Our target is a DUF6538 domain-containing protein from Pseudomonadota.

Target sequence: MPKYLCREGSRFLFRRRVPDLLQDRLGCREIYRSLKTTVPKVARQRAAALFLASERVFAMAEVTELTDDDIRAAARHWLAQERWQET

Starting nanobody, numbered sequentially: QVQLQESGGGLVQAGGSLRLSCAASGRTSSISAMAWFRQTPGKEREFVAAINLDTGYTLYADSVKGRLTISRGNAKNTVSLQMNVLKPDDTAVYYCAALADDGVEAKWYWGQGTQVTVSS

The predicted pose of the binder on its target:
């Protein structure tokens, strides 16, 4: 299992630390989300999608020309694109 | 990787309009967002506008709101910047940028820039 894929009982979670230099900009130390599934194959697929979404967020947050408010709004938007129903 | 080509720059009178375009090309790009930045010699690069290519979500610098509009172009991985009511302060090299990933890492790719000159 990838490091960002965690199990809590029968359910799977995505947990990824925000790089130290970006924590102040993003206003959080980690990205933490339920993967809304008990099925390992589905969990791996959903976790990979959130991993890529978080990479895009980190790349956006590295752009010093953007304000913290804009970065946080964009981050919320990009992470919210990854949503699922319970399985 | 990702290559970006800007077009549409030029000389225009104050109060005038220009439309910039940017097309991305490359073999492995997965572009999620595109943006415009600008830079005047001797000054730091300034954010202008960005758009999420999947959803159309946009961000604008306060200095350009209501005058400049970013939109997705007709062709895939193309964006434009409609620039209205141009001011001498809008004179700069305008750079297109794209946020793309390879399935592991996301990073920004930059164009070579197009000059916009607004005369009084």
């Amino acid at each position: 299992m990838p490091k960002y894929l965690c199990r809590e009982g029968s359910r799977f979670l995505f947990r990824r630390r925000v790089p130290d230099l970006l924590q102040d900009r993003l206003g959080c130390r980690e990205i933490y989300r339920s993967l809304k599934t008990t099925v390992p194959k589905v969990a791996r697929q959903r976790a990979a999608a959130l991993f890529l979404a978080s990479e895009r967020v980190f790349a956006m947050a590295e752009v010093t020309e953007l304000t913290d408010d804009d970065i946080r709004a964009a981050a919320r938007h990009w992470l919210a694109q990854e949503r699922w129903q319970e399985t | 990787q990702v290559q970006l080509q800007e077009s549409g720059g030029g000389l225009v009178q104050a109060g005038g309009s220009l439309r910039l375009s940017c097309a991305a090309s490359g073999r492995t790009s997965s572009i999620s967002a595109m943006a415009w930045f600008r830079q005047t010699p001797g000054k730091e690069r300034e954010f202008v506008a960005a758009i999420n290519l999947d959803t159309g979500y946009t961000l604008y610098a306060d200095s350009v709101k209501g005058r400049l509009t970013i939109s997705r172009g007709n062709a895939k991985n193309t964006v434009s910047l409609q620039m209205n009511v141009l001011k001498p302060d809008d004179t700069a090299v305008y750079y297109c940028a794209a946020l793309a990933d390879d399935g592991v890492e996301a990073k920004w790719y930059w164009g070579q820039g197009t000059q916009v000159t607004v005369s009084s």

Every structure and binding effect you meet here is a computational prediction, not a measurement.

## Design 1

We begin with three nanobody mutations: tyrosine 57 to serine in CDR2, and leucine 99 to methionine and tryptophan 108 to isoleucine in CDR3. On the target, Tyr57 rests against Ala74 and His77, Leu99 meets Arg56 and Ala59, and Trp108 touches Met60 and hydrogen-bonds to the Ala59 backbone.

The predicted outcome is a large loss of binding, with no reliable pose. Removing two aromatic side chains may cost too much packing, but we cannot single out a cause.

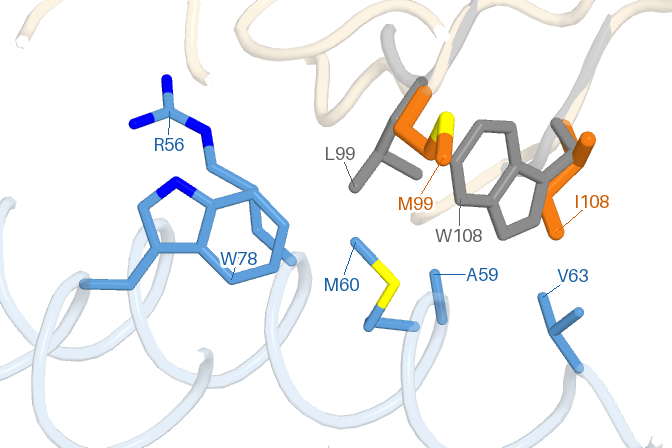
Leucine 99 to methionine and tryptophan 108 to isoleucine, overlaid on the earlier pose near target Arg56, Ala59 and Met60, with old side chains gray, new ones orange and target residues blue. Each close-up shows one of several predicted models, with close polar atoms joined by dashes; only those that persist from model to model count as bonds in the text.

## Design 2

Next come serine 32 to arginine in CDR1, aspartate 54 to asparagine and alanine 106 to arginine. Ser32 contacts the target's Arg56, Asp54 grazes its Gln81, and Ala106 sits against its Glu55 and Arg56.

The computed verdict is strongly unfavorable, and the nanobody cannot be placed confidently. Two bulky positive charges beside the target's Arg56 could bring crowding and repulsion.

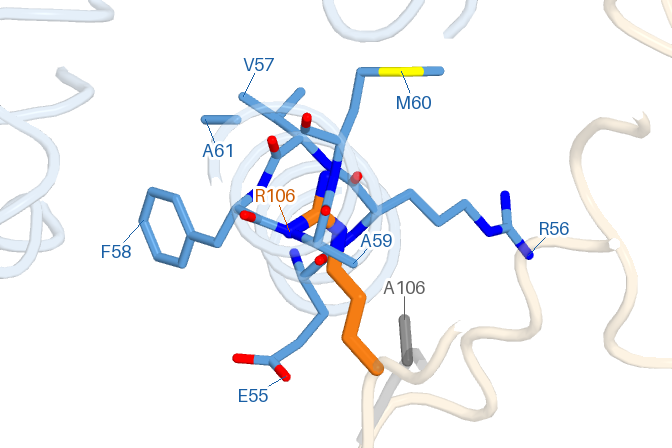
Alanine 106 to arginine, overlaid on the earlier pose near target Glu55 and Arg56.

## Design 3

Now we try alanine 33 to serine alone. This CDR1 alanine lies against the target's Trp78.

Predicted binding deteriorates sharply, leaving no dependable pose. A hydroxyl may be poorly accommodated against that largely nonpolar ring.

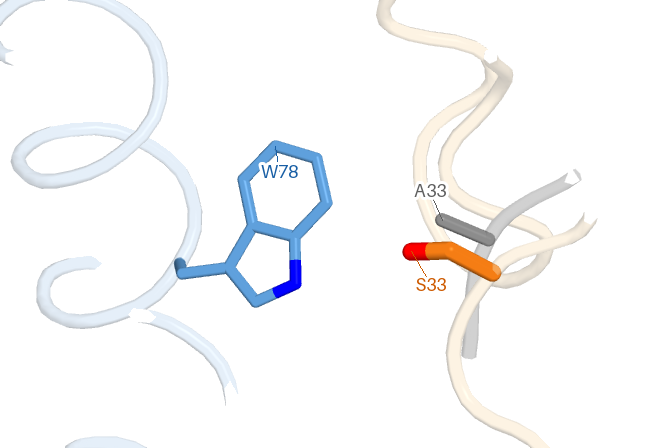
Alanine 33 to serine, beside target Trp78.

## Design 4

Take aspartate 101 to serine, in CDR3. The aspartate touches the target's Leu52 and forms a salt bridge with its Arg56.

The modelled outcome is no real change in binding, and we keep the starting design. Serine loses the bridge and only brushes target Leu52, so this charge pair apparently contributes little overall.

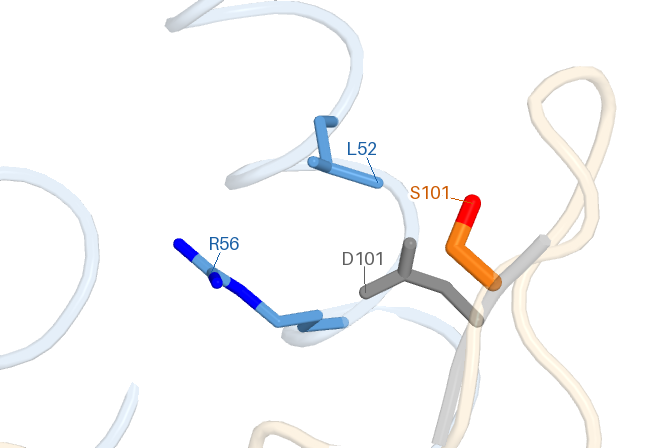
Aspartate 101 to serine, with target Leu52 and Arg56.

## Design 5

Further along CDR3 comes valine 104 to tyrosine. The valine only skims the target's Phe51, Leu52 and Glu55.

Here the predicted verdict is favorable, and this becomes the best design so far. Tyrosine makes just light contact with target Phe51 and Glu55, so the contacts do not explain the gain.

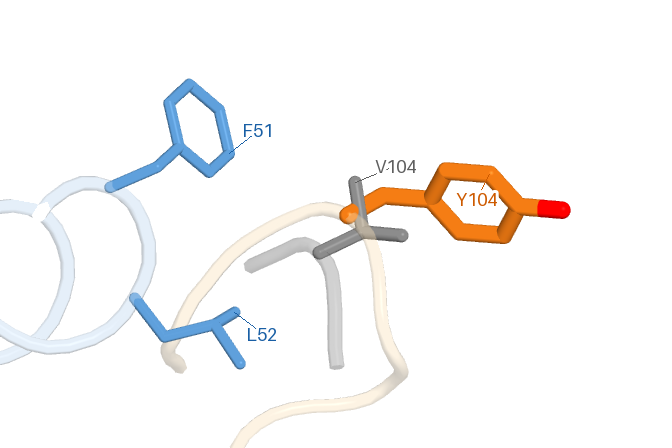
Valine 104 to tyrosine, near target Phe51 and Leu52.

## Design 6

With Tyr104 in place, we try alanine 106 to asparagine. The alanine nestles against the target's Glu55 and Arg56, its backbone hydrogen-bonding to Glu55.

Computed binding deteriorates greatly. Asparagine only grazes those residues and target Ala59. The hydrogen bond disappears, as does the nanobody's Asp101 bridge to Arg56. A larger side chain probably pushes the loop away, which would also fit the earlier arginine.

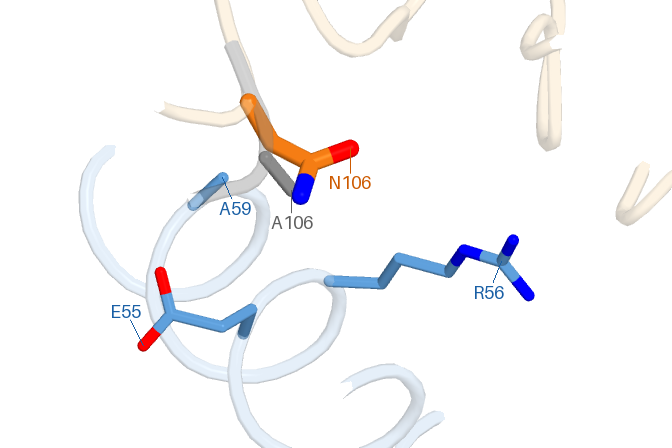
Alanine 106 to asparagine, facing target Glu55, Arg56 and Ala59.

## Design 7

Here we pair asparagine 52 to leucine, in CDR2, with aspartate 102 to glutamate, in CDR3. Asn52 touches the target's Trp78 and hydrogen-bonds to its Gln81, while Asp102 has no lasting target contact.

The outcome is a predicted gain in binding, and both mutations join the best design so far. Leucine gives up the hydrogen bond but fits against target Ala74, His77 and Trp78, and the nanobody's Leu99 now reaches Trp78 too. Glu102 remains unengaged. Hydrophobic packing is a plausible explanation, though the pair is not separated.

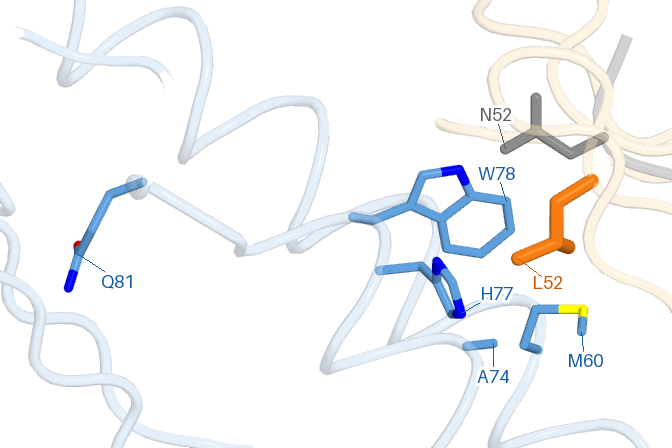
Asparagine 52 to leucine, among target Ala74, His77, Trp78 and Gln81.

## Design 8

Consider leucine 52 to tyrosine with aspartate 101 to glutamate. The leucine contacts target Ala74, His77 and Trp78, and the aspartate pairs with target Arg56.

For this pair, the modelled verdict is heavily unfavorable. Glutamate keeps the bridge, but tyrosine loses Ala74, and the nanobody's framework residues Phe37 and Arg45 let go of target Glu65. The bulky ring may shift the whole nanobody, though glutamate could contribute.

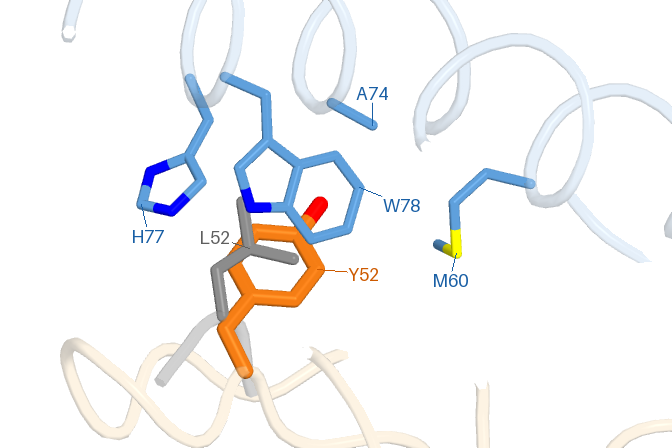
Leucine 52 to tyrosine, with target Ala74, His77 and Trp78.

## Design 9

We return to CDR1 for serine 32 to aspartate. The serine lies against the target's Arg56.

Binding is predicted to deteriorate, even though aspartate keeps that contact and adds a salt bridge. Stripping water from the charge may cost more than the pairing repays.

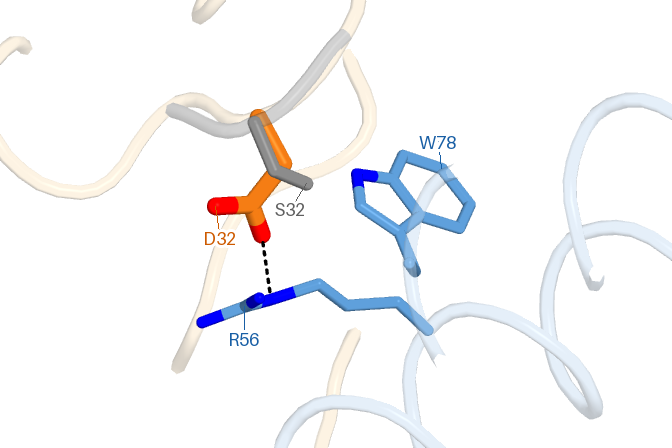
Serine 32 to aspartate, near target Arg56 and Trp78.

## Design 10

Next is leucine 52 to valine, shortening the side chain that meets target Ala74, His77 and Trp78.

The computed outcome is a loss of binding. Valine reaches only Trp78, and the nanobody's Leu99 slips off target Met60. Being hydrophobic seems insufficient here without leucine's reach.

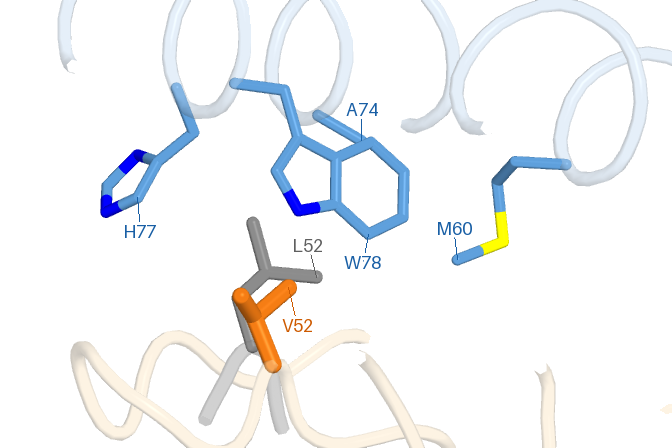
Leucine 52 to valine, with target Met60, Ala74, His77 and Trp78.

## Design 11

Now we combine leucine 52 to threonine, leucine 99 to proline and glutamate 105 to aspartate. On the target, Leu52 covers Ala74, His77 and Trp78, Leu99 spans Arg56, Ala59, Met60 and Trp78, and Glu105 brushes Glu55.

The predicted verdict is very unfavorable, and no trustworthy pose emerges. Losing both leucines probably strips away central packing, and proline may distort CDR3.

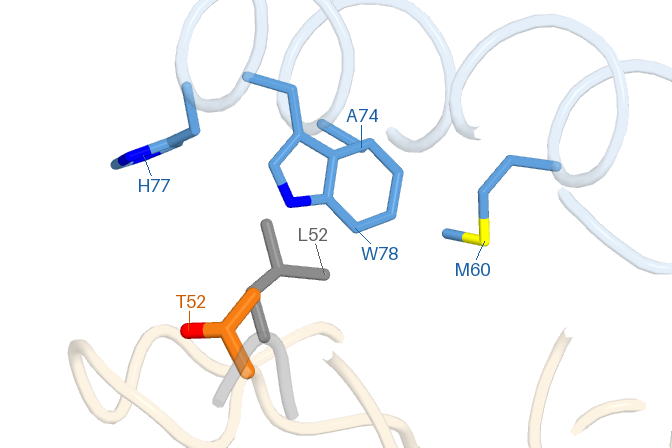
Leucine 52 to threonine, overlaid on the earlier pose near target Ala74, His77 and Trp78.

## Design 12

This design has threonine 55 to valine and leucine 59 to methionine in CDR2, plus tyrosine 104 to asparagine. Thr55 skims the target's His77, Leu59 rests on its Asp70, and Tyr104 now leans on its Phe51.

Modelled binding improves, and all three enter the best design so far. On the target, valine settles against His77, methionine reaches Leu66 as well as Asp70, and asparagine still meets Phe51. The nanobody's Tyr57 gains a hydrogen bond to Asp70, while its Arg45 loses a salt bridge to Glu65. Closer CDR2 packing may be responsible, but no mutation can take individual credit.

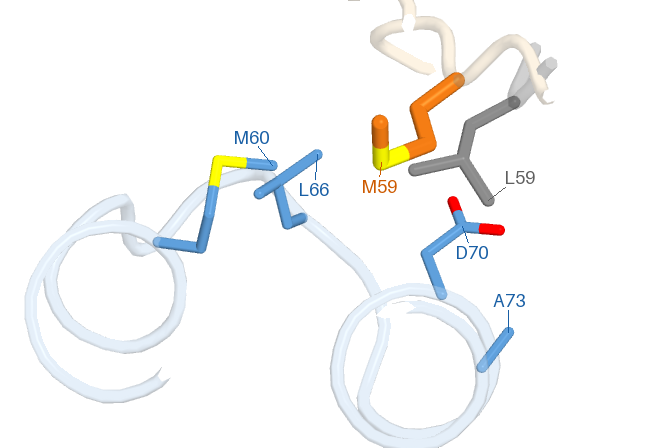
Leucine 59 to methionine, near target Leu66 and Asp70.

## Design 13

Next come valine 55 to threonine and leucine 99 to threonine. Val55 contacts the target's His77, and Leu99 its Arg56, Ala59 and Trp78.

The outcome is a steep predicted loss of binding, without a credible pose. Earlier designs tolerate Thr55, so suspicion falls on the shorter, more polar residue at 99.

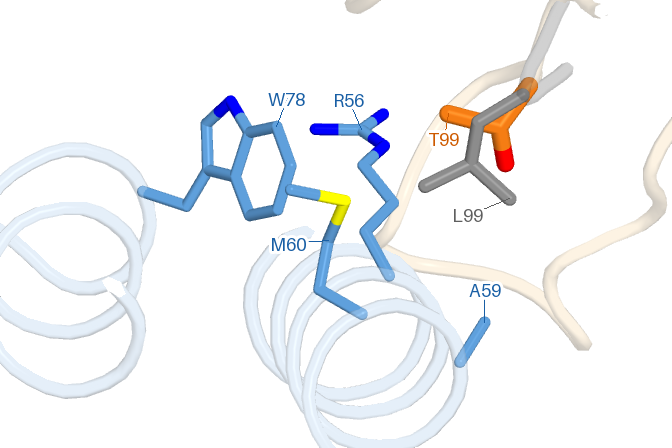
Leucine 99 to threonine, overlaid on the earlier pose near target Arg56, Ala59 and Trp78.

## Design 14

Tyrosine 57 to phenylalanine removes a hydroxyl. The tyrosine sits against target Asp70 and Ala73 and hydrogen-bonds to Asp70.

The computed verdict is neutral, and tyrosine stays. Phenylalanine keeps both packing partners, suggesting that the hydrogen bond is dispensable.

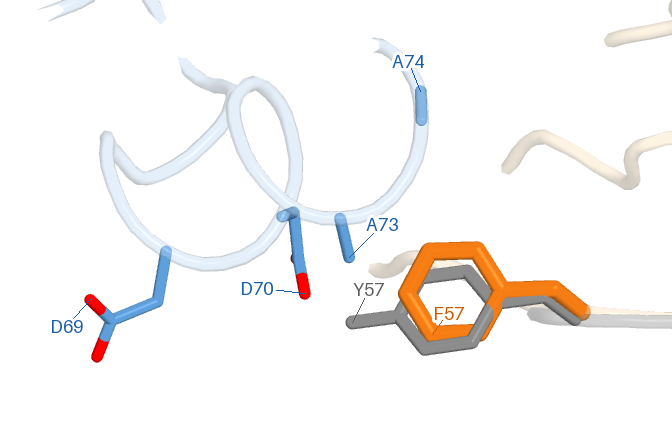
Tyrosine 57 to phenylalanine, against target Asp70 and Ala73.

## Design 15

Now take alanine 33 to tryptophan, at the position touching the target's Trp78.

Predicted binding deteriorates. Tryptophan adds target Met60 and Ala74, and some contacts appear elsewhere, but the nanobody's Asp54 loses target His77 and its Phe47 loses target Val63. The bulk seems to reseat the interface. Together with the serine result, this suggests a small, nonpolar site.

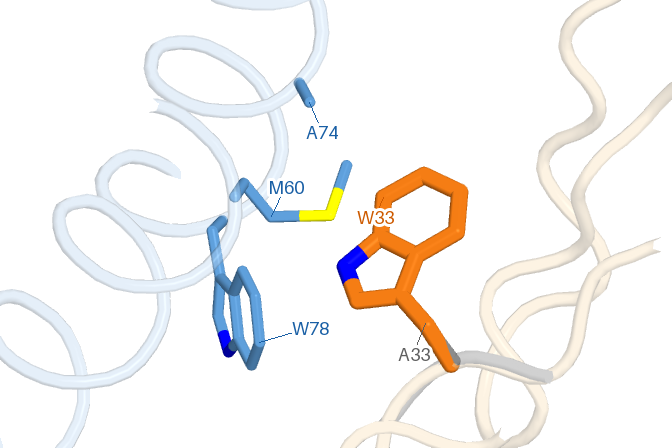
Alanine 33 to tryptophan, among target Met60, Ala74 and Trp78.

## Design 16

Here the mutation is methionine 59 to tyrosine. Methionine lies across the target's Leu66 and Asp70.

The modelled outcome is a loss of binding. Tyrosine additionally reaches target Met60, but the nanobody's Ala33 loses target Trp78, its Leu52 loses target Ala74, and its Tyr57 no longer hydrogen-bonds to Asp70. The rigid ring probably displaces its neighbours.

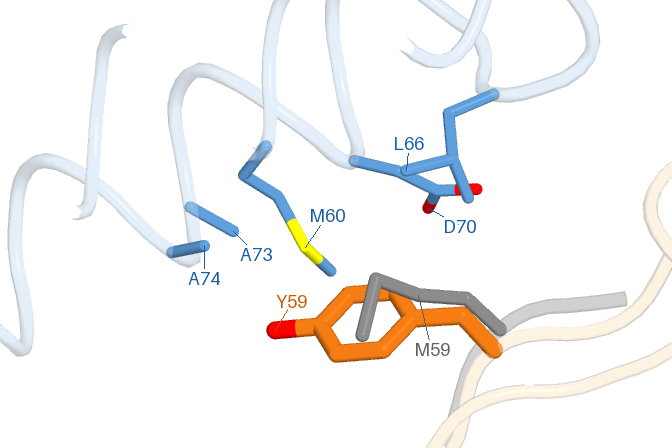
Methionine 59 to tyrosine, with target Met60, Leu66 and Asp70.

## What this target wants

The best overall is design 12, which carries Leu52, Val55, Met59, Glu102 and Asn104. It has a confidently modelled interface and is predicted to bind far better than the start.

Its sequence: QVQLQESGGGLVQAGGSLRLSCAASGRTSSISAMAWFRQTPGKEREFVAAILLDVGYTMYADSVKGRLTISRGNAKNTVSLQMNVLKPDDTAVYYCAALADEGNEAKWYWGQGTQVTVSS

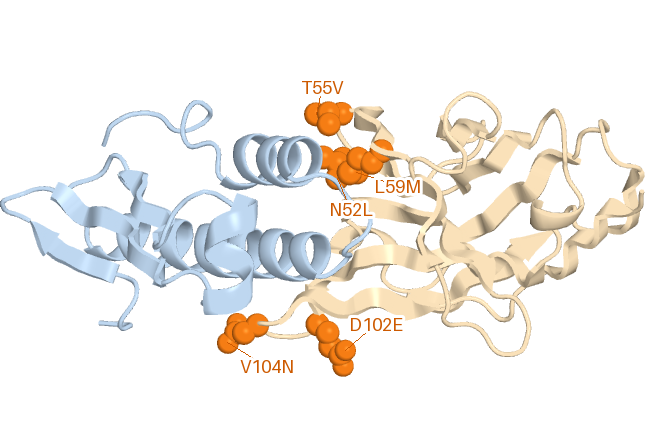
The final complex, with the target pale blue, the nanobody pale orange and side chains that differ from the start as orange spheres.

The predictions favor closely fitted nonpolar side chains around the target's Trp78: alanine at nanobody position 33 and leucine at 52. Leu99 also seems worth keeping, although it is only ever changed alongside other residues. Along CDR2, they support Val55 against target His77, an aromatic ring at 57 against target Asp70 and Ala73, and flexible Met59 over target Leu66. Alanine suits 106, close to target Glu55 and Arg56. The nanobody's Phe37, Phe47 and Trp108 cover target Val63, though none is tested alone.

The predictions care less about the salt bridge from nanobody position 101 or the hydroxyl at 57. They disfavor charge at 32, a polar group at 33, a shorter side chain at 52, growth at 106 and large rings at 33, 59 and probably 52. On this surface, an extra contact appears to help only when the neighbouring residues still fit.